# Design review: a minibinder against a Ruminococcus RNA-binding protein

The target is an RNA-binding protein from Ruminococcus sp., or possibly one domain of it. The site takes in its N-terminal strand, a patch on neighbouring strands, and a loop carrying asparagine, proline, arginine and histidine.

Target sequence: MKTAVNVSKGLIVRATAGRESGRLFVITETENQYCMIADGKSRKLSSPKRKNPRHLQFTEKCVDLNNMTDRKLKKILSQYSEELT

Starting binder, 67 residues: NGEEKRKFKKEKKVLSEFIEGMGFTVLSVSPLEPNIGVAEAESKTETMTAWYDIEDDVVYDAIEPIQ

Here is the predicted structure of the unmutated complex.
Amino acid sequence: MKTAVNVSKGLIVRATAGRESGRLFVITETENQYCMIADGKSRKLSSPKRKNPRHLQFTEKCVDLNNMTDRKLKKILSQYSEELT
Amino acid sequence: NGEEKRKFKKEKKVLSEFIEGMGFTVLSVSPLEPNIGVAEAESKTETMTAWYDIEDDVVYDAIEPIQ
């Protein structure tokens, strides 16, 4: 059996390719065979970006998405980014 | 082309085996990108989307309760 990686709603991820490489996002849902990501900044919760999970680095940190807003999300990701130096 | 078909055949095989091994029923398997296959699956209580990256030999899965 191959290595399996679980894709969880609310998981903080880092983009590994493209213009947004190095930036943090959360997984909001799976849609149209893609993993959807948002950061409350350039990718708002109402307009997430489509990514296949190969282009994401997964972290161990999950965010509760209940009642989440773009402002809260942006703040959470900014604080987490500071912890990673 | 023939290489893309051979890759997809392997992607489908790996995904089907993974999904069935977890007790899910495969609903569809499609090529997402030349090196990435994607499948949709379900059980009595959950849905699954699974991706297989043939280059890195990694499966990703997203499982959600049926609501």

The binder's fourth strand pairs with the target's N-terminal strand through backbone hydrogen bonds, while side chains from the binder's sheet meet the target around Gln33 and Arg54. All structures and effects on binding described here are computed, not measured. Each step makes its swaps on the current lead, the best design up to that point.

## 1. Phenylalanine at positions 53 and 62

Phenylalanine in place of both Asp53 and Ala62 is predicted to destabilize the complex. Asp53, on the binder's third strand, forms a salt bridge with target Arg54, and Ala62, on the fourth, rests against target Val7. The variant cannot be placed reliably on the target. Lost charge or added bulk could be responsible, and this step does not separate them.

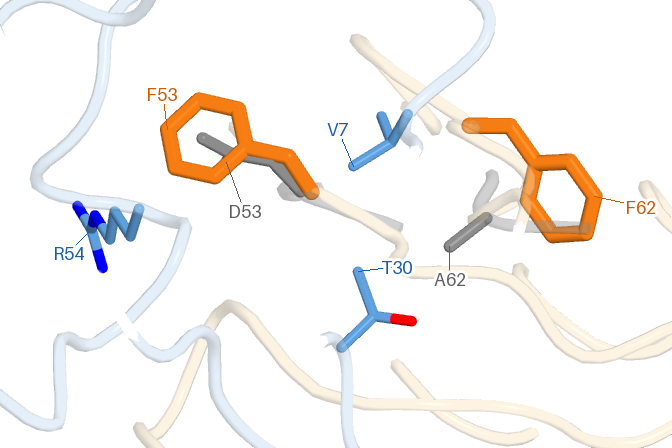
Phenylalanine in place of Asp53 and Ala62, with old side chains in gray, new ones in orange, and target Val7, Thr30 and Arg54 in blue. The close-ups each come from a single predicted structure, whose polar contacts are dashed; only those that persist from model to model count as bonds in the text.

## 2. Tryptophan at position 60

Tryptophan in place of Tyr60 is expected to hurt. This fourth-strand tyrosine sits among target Val5, Pro53, Arg54 and Phe58, bridging the N-terminal strand and the loop. With tryptophan the binding geometry becomes uncertain, perhaps because the larger ring system fits that space poorly.

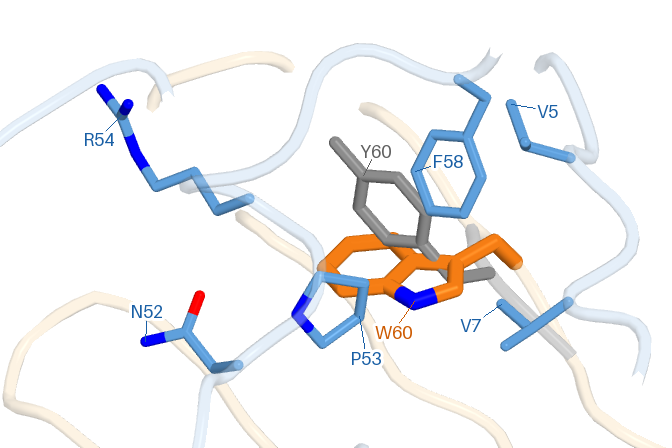
Tryptophan in place of Tyr60, overlaid on the earlier pose near target Val5, Pro53, Arg54 and Phe58.

## 3. Glutamine at position 53

With glutamine in place of Asp53, the complex is predicted to be less stable. Glutamine can hydrogen-bond but has no charge to sustain the salt bridge to target Arg54, and no dependable pose emerges. Replacing this aspartate is therefore costly even without a second swap.

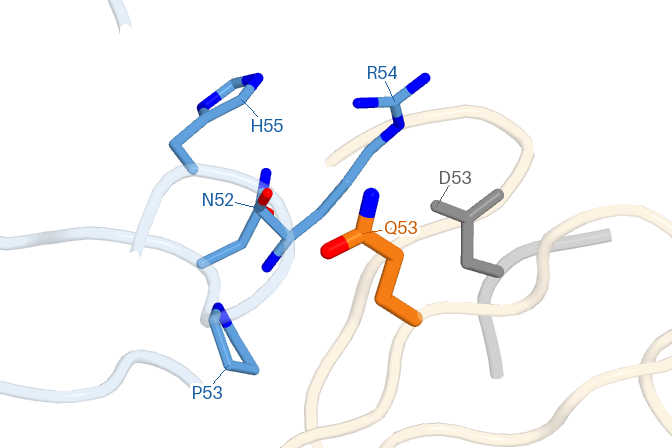
Glutamine in place of Asp53, overlaid on the earlier pose beside the target loop from Asn52 to His55.

## 4. Proline at position 40, glutamate at 57

Proline in place of Glu40, together with glutamate in place of Asp57, is expected to hurt. Glu40 only grazes target Gln33, whereas Asp57, on the fourth strand, lies against target Lys2 and forms a salt bridge with it. The new contacts are unresolved. Proline lacks a backbone NH and could disturb the binder's second strand, but either swap may carry the cost.

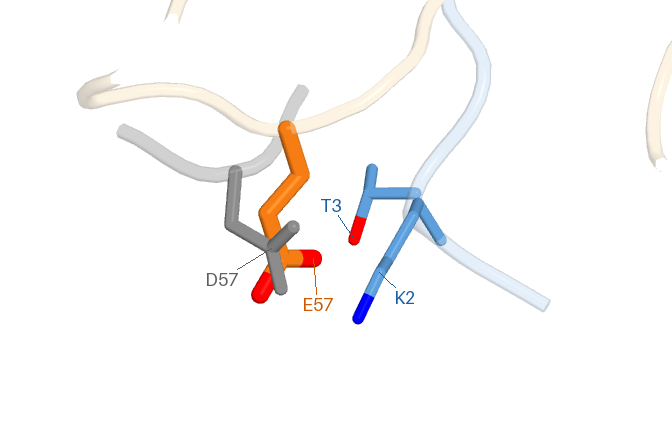
Glutamate in place of Asp57, overlaid on the earlier pose near target Lys2 and Thr3.

## 5. Glutamate at position 53

Glutamate in place of Asp53 is predicted to destabilize the complex. The negative charge that pairs with target Arg54 is preserved, yet the variant finds no well-defined position. Charge alone appears insufficient here, and the shorter reach of aspartate probably matters too.

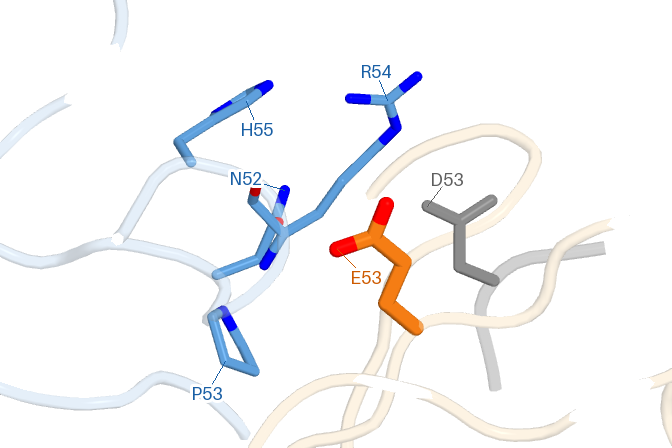
Glutamate in place of Asp53, superimposed on the earlier pose with target Asn52, Pro53, Arg54 and His55.

## 6. Valine at position 51

Putting valine in place of Trp51 is expected to hurt. From the third strand, the tryptophan covers target Thr30, Gln33, Tyr34 and Pro53 and hydrogen-bonds to the backbone of Gln33. Valine suits a strand but offers neither that breadth nor a side-chain donor, which may be why the variant does not dock convincingly.

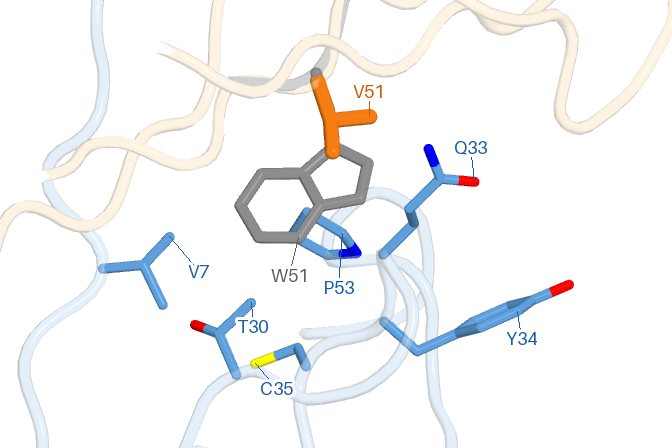
Valine in place of Trp51, overlaid on the earlier pose near target Thr30, Gln33, Tyr34 and Pro53.

## 7. Glycine at position 57

Glycine in place of Asp57 is predicted to destabilize the complex. The side chain that meets target Lys2 is gone, and the binder's placement becomes unclear. Besides removing the salt bridge, glycine may loosen the strand that pairs with the target.

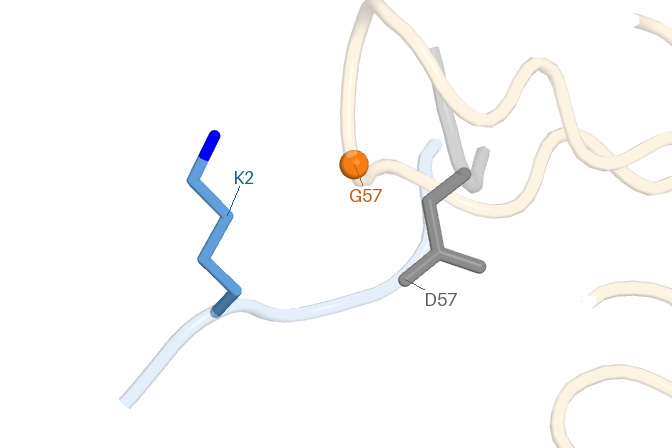
Glycine in place of Asp57, beside target Lys2.

## 8. Glutamate at position 57

Glutamate in place of Asp57, this time alone, is expected to hurt. It could in principle still pair with target Lys2, but there is no trustworthy pose to show that it does. A longer side chain may suit this spot poorly, and the result of step 4 need not depend on proline. The starting design remains the current lead.

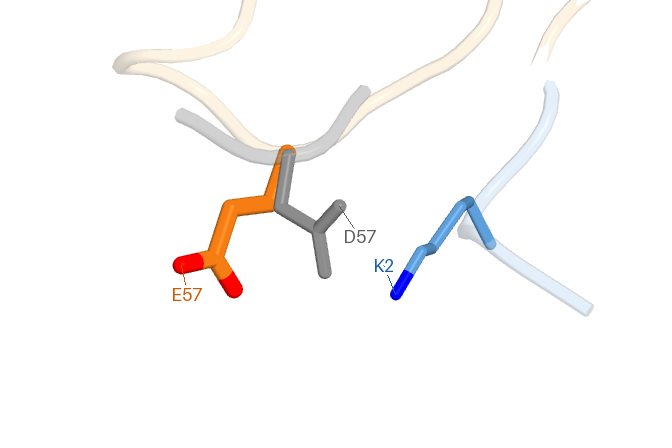
Glutamate in place of Asp57, superimposed on the earlier pose next to target Lys2.

## 9. Threonine at position 36

Threonine in place of Ile36 is predicted to stabilize the complex greatly. On the second strand, isoleucine leans against target Arg54, while threonine hydrogen-bonds to target Asn52. It keeps the branched shape that favors a strand and adds a hydroxyl, plausibly a better match for this polar loop.

The interface also adjusts elsewhere. Binder Glu33 settles against target Asn52, and binder Val59 and Asp61 against target Ala4. Binder Asp57 eases away from target Lys2, and binder Val59 loses its backbone bond to target Thr3. This variant becomes the current lead.

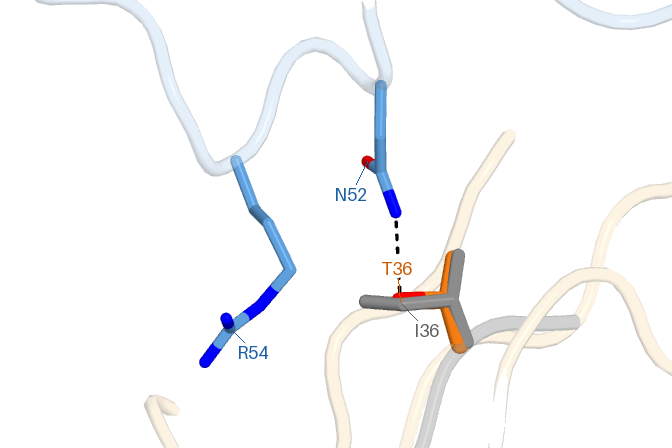
Threonine in place of Ile36, with target Asn52 and Arg54.

## 10. Asparagine at position 51

Asparagine in place of Trp51 is expected to hurt badly. In the current lead, the tryptophan reaches target Val7 as well as its earlier partners, whereas the variant has no settled arrangement. Asparagine can donate a hydrogen bond, so a donor without the broad ring surface seems inadequate.

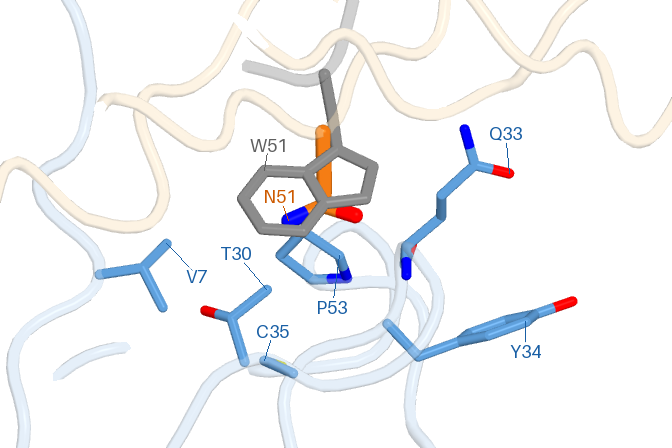
Asparagine in place of Trp51, overlaid on the earlier pose near target Val7, Thr30, Gln33, Tyr34 and Pro53.

## 11. Leucine at position 60

Leucine in place of Tyr60 is predicted to destabilize the complex severely. Leucine is hydrophobic, but its contacts with target Val5, Pro53, Arg54 and Phe58, the tyrosine's neighbours, cannot be established. Taken with step 2, this suggests a space suited to the size and flat shape of tyrosine.

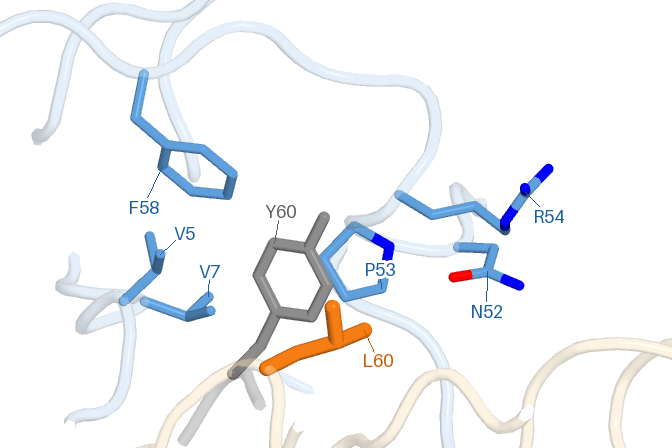
Leucine in place of Tyr60, superimposed on the earlier pose among target Val5, Pro53, Arg54 and Phe58.

## 12. Phenylalanine at position 51

For phenylalanine in place of Trp51, the prediction is a large loss of stability. The binder again lacks a reliable pose. Phenylalanine is aromatic, but it is smaller and cannot hydrogen-bond to the backbone of target Gln33. The valine, asparagine and phenylalanine results all fit a need for tryptophan's large surface, possibly together with its ring NH.

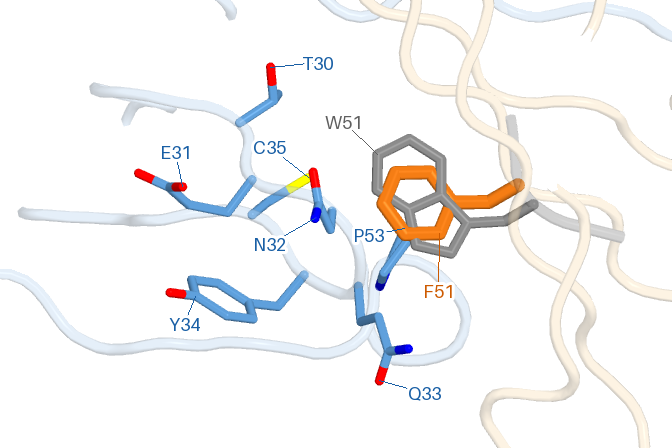
Phenylalanine in place of Trp51, with target Thr30 through Cys35 and Pro53.

## 13. Glutamate at position 56, leucine at 59

Glutamate in place of Asp56, combined with leucine in place of Val59, is expected to help. Asp56, in a binder loop, only brushes target Arg54, and glutamate there has no consistent partner. Leucine keeps valine's contacts with target Lys2 and Ala4 and its backbone pairing with target Val5, while binder Tyr60 gains contact with target Val7.

Leucine may fill the space beside the paired strands better, but the contacts change little and neither swap can be credited alone. Both pass into the current lead.

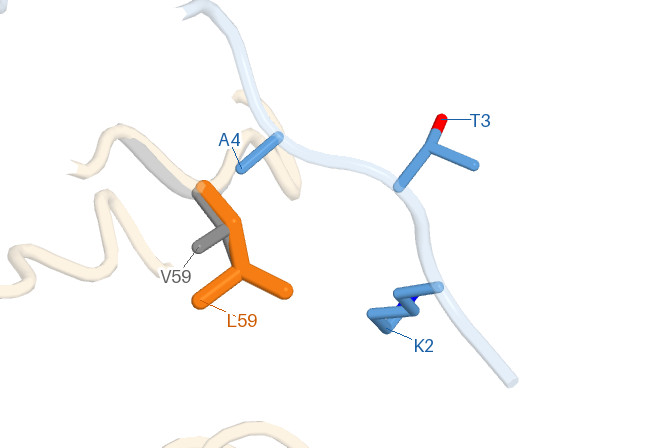
Leucine in place of Val59, alongside target Lys2, Thr3 and Ala4.

## 14. Tyrosine at position 61

Tyrosine in place of Asp61 is predicted to stabilize the complex. This fourth-strand position keeps its backbone bonds to target Val5 and Val7. It gives up a hydrogen bond to target Asn6 and now lies along Ala4, Val5 and Asn6, so broader coverage of that strand probably outweighs the lost bond.

Nearby, binder Phe18 and Asp57 gain contact with target Met1, and Asp57 trades its salt bridge with target Lys2 for a backbone hydrogen bond. Binder Val14 loses touch with target Lys2, as does binder Trp51 with target Val7. The tyrosine is carried forward.

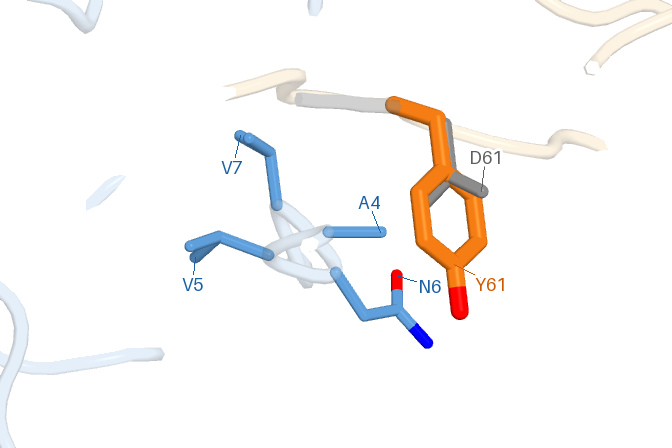
Tyrosine in place of Asp61, alongside target Ala4, Val5, Asn6 and Val7.

## 15. Proline at position 38, lysine at 64

Proline in place of Val38 and lysine in place of Glu64 are together expected to hurt substantially. Valine, on the second strand, sits against target Gln33, while proline only skims Asn32 and Gln33. On the fourth strand, lysine exchanges glutamate's hydrogen bond to the backbone of target Thr30 for a salt bridge with target Glu29.

Binder Leu32, Asn35 and Gly37 now engage target Gln33, but Leu32 leaves target Tyr34 and binder Glu33 leaves target Asn52. The new contacts apparently do not compensate. Proline may distort its strand, although neither swap is tested alone.

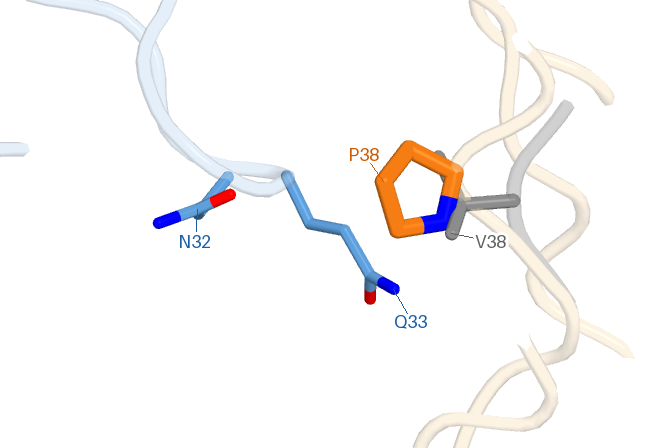
Proline in place of Val38 near target Asn32 and Gln33, with the old binder overlaid on the new pose.

## 16. Phenylalanine at position 32

Phenylalanine in place of Leu32 is predicted to destabilize the complex sharply. The first-strand leucine touches target Tyr34 and Asn52, whereas phenylalanine meets target Gln33. Binder Glu33 and Thr36 both lose their hydrogen bonds to Asn52, suggesting that the larger ring shifts this edge of the binder off the loop. Gains elsewhere, including a salt bridge from binder Glu56 to target Arg54, do not rescue it.

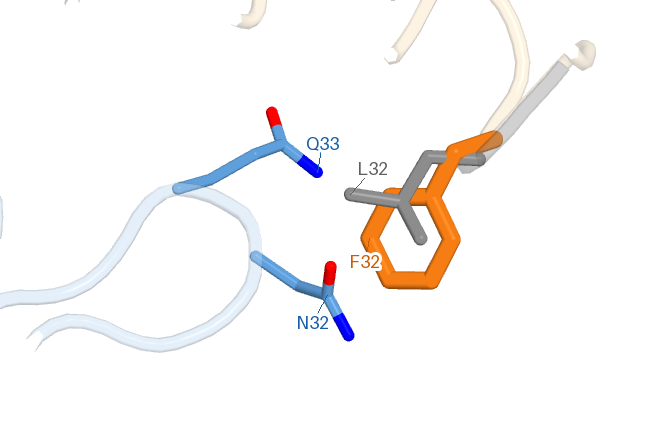
Phenylalanine in place of Leu32 near target Asn32 and Gln33, with the old binder overlaid on the new pose.

## 17. Tyrosine at position 49

Tyrosine in place of Thr49 is expected to hurt a great deal. The third-strand threonine rests on target Thr30, while tyrosine reaches target Pro53. Binder Trp51 regains target Val7, but binder Leu32 parts from target Tyr34 and binder Glu33 from target Asn52. These losses echo step 15, and the added bulk may displace the same edge.

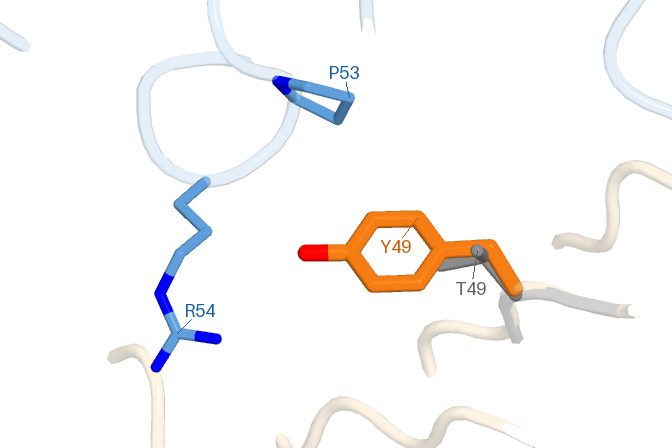
Tyrosine in place of Thr49 near target Pro53 and Arg54, with the old binder overlaid on the new pose.

## 18. Serine at position 57

Serine in place of Asp57 leaves predicted stability about the same. Serine keeps the contacts with target Met1 and Lys2 and the backbone pairing with Lys2, losing only aspartate's side-chain hydrogen bond to that backbone. With the salt bridge already absent, charge seems dispensable. A short polar side chain may be enough, though glycine and glutamate were tested on a different background. The current lead keeps aspartate.

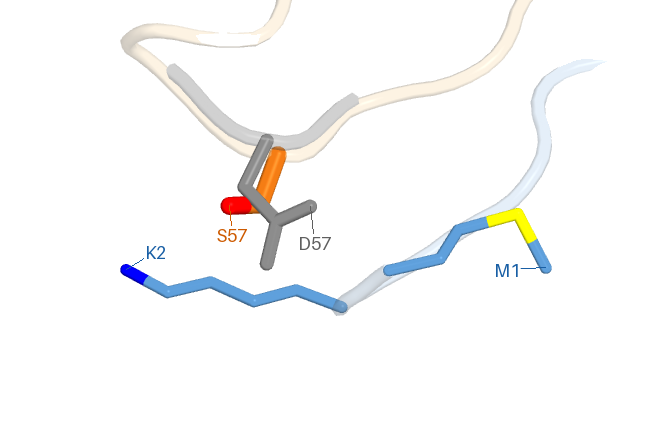
Serine in place of Asp57, beside target Met1 and Lys2.

## 19. Glutamine at position 56

Glutamine in place of Glu56 is expected to make little difference. Either side chain has only glancing contact with target Lys2, consistent with a loop position at the margin of the interface. The swap is not retained.

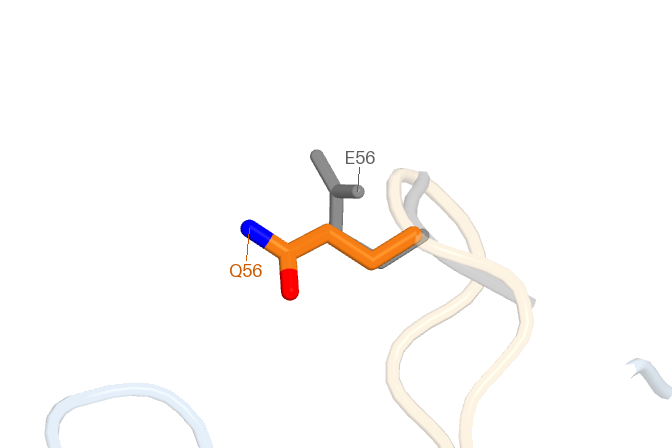
Glutamine in place of Glu56, with no target residue close enough to be drawn.

## The resulting design

The best design overall comes from step 14 and is predicted to form a far more stable complex than the start, with a confidently modelled interface. It carries threonine in place of Ile36, glutamate in place of Asp56, leucine in place of Val59 and tyrosine in place of Asp61.

Final binder: NGEEKRKFKKEKKVLSEFIEGMGFTVLSVSPLEPNTGVAEAESKTETMTAWYDIEEDVLYYAIEPIQ

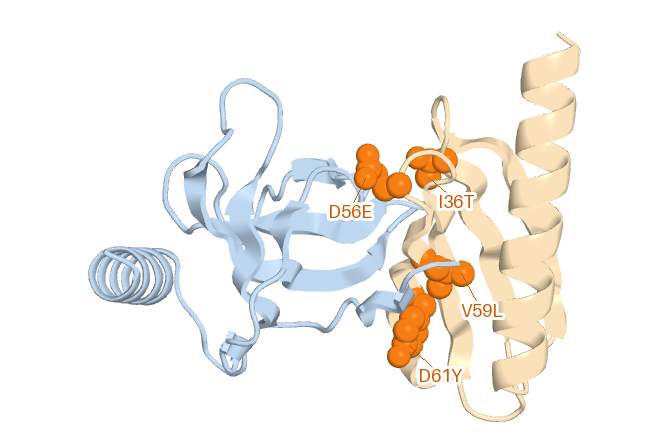
The final complex, with the target in pale blue, the binder in pale orange and side chains that differ from the start as orange spheres.

## What this target wants from a binder

The predictions favor a strand, binder positions 57 to 61, that pairs with the target's N-terminal backbone and covers it with side chains. Aspartate or serine serves at 57 and tyrosine at 61. Leucine suits 59, though it was tested only alongside a swap at the peripheral position 56. At the centre, they favor binder Trp51 against target Gln33, Tyr34 and Pro53, binder Tyr60 between the target's strand and loop, and the short acid Asp53 facing target Arg54, supported by binder Glu55.

Around target Asn52, the preferred arrangement is a small hydroxyl side chain at binder position 36, with binder Glu33 also hydrogen-bonding and Leu32 resting on target Tyr34. The predictions argue against replacing Trp51, Asp53 or Tyr60, even with similar residues, against glycine or glutamate at 57, and against aromatic bulk at 32 or 49. Strand prolines are suspect, though never tested alone. Every swap or pair of swaps that pulls binder Glu33 away from target Asn52 is expected to hurt heavily, despite the contacts gained elsewhere.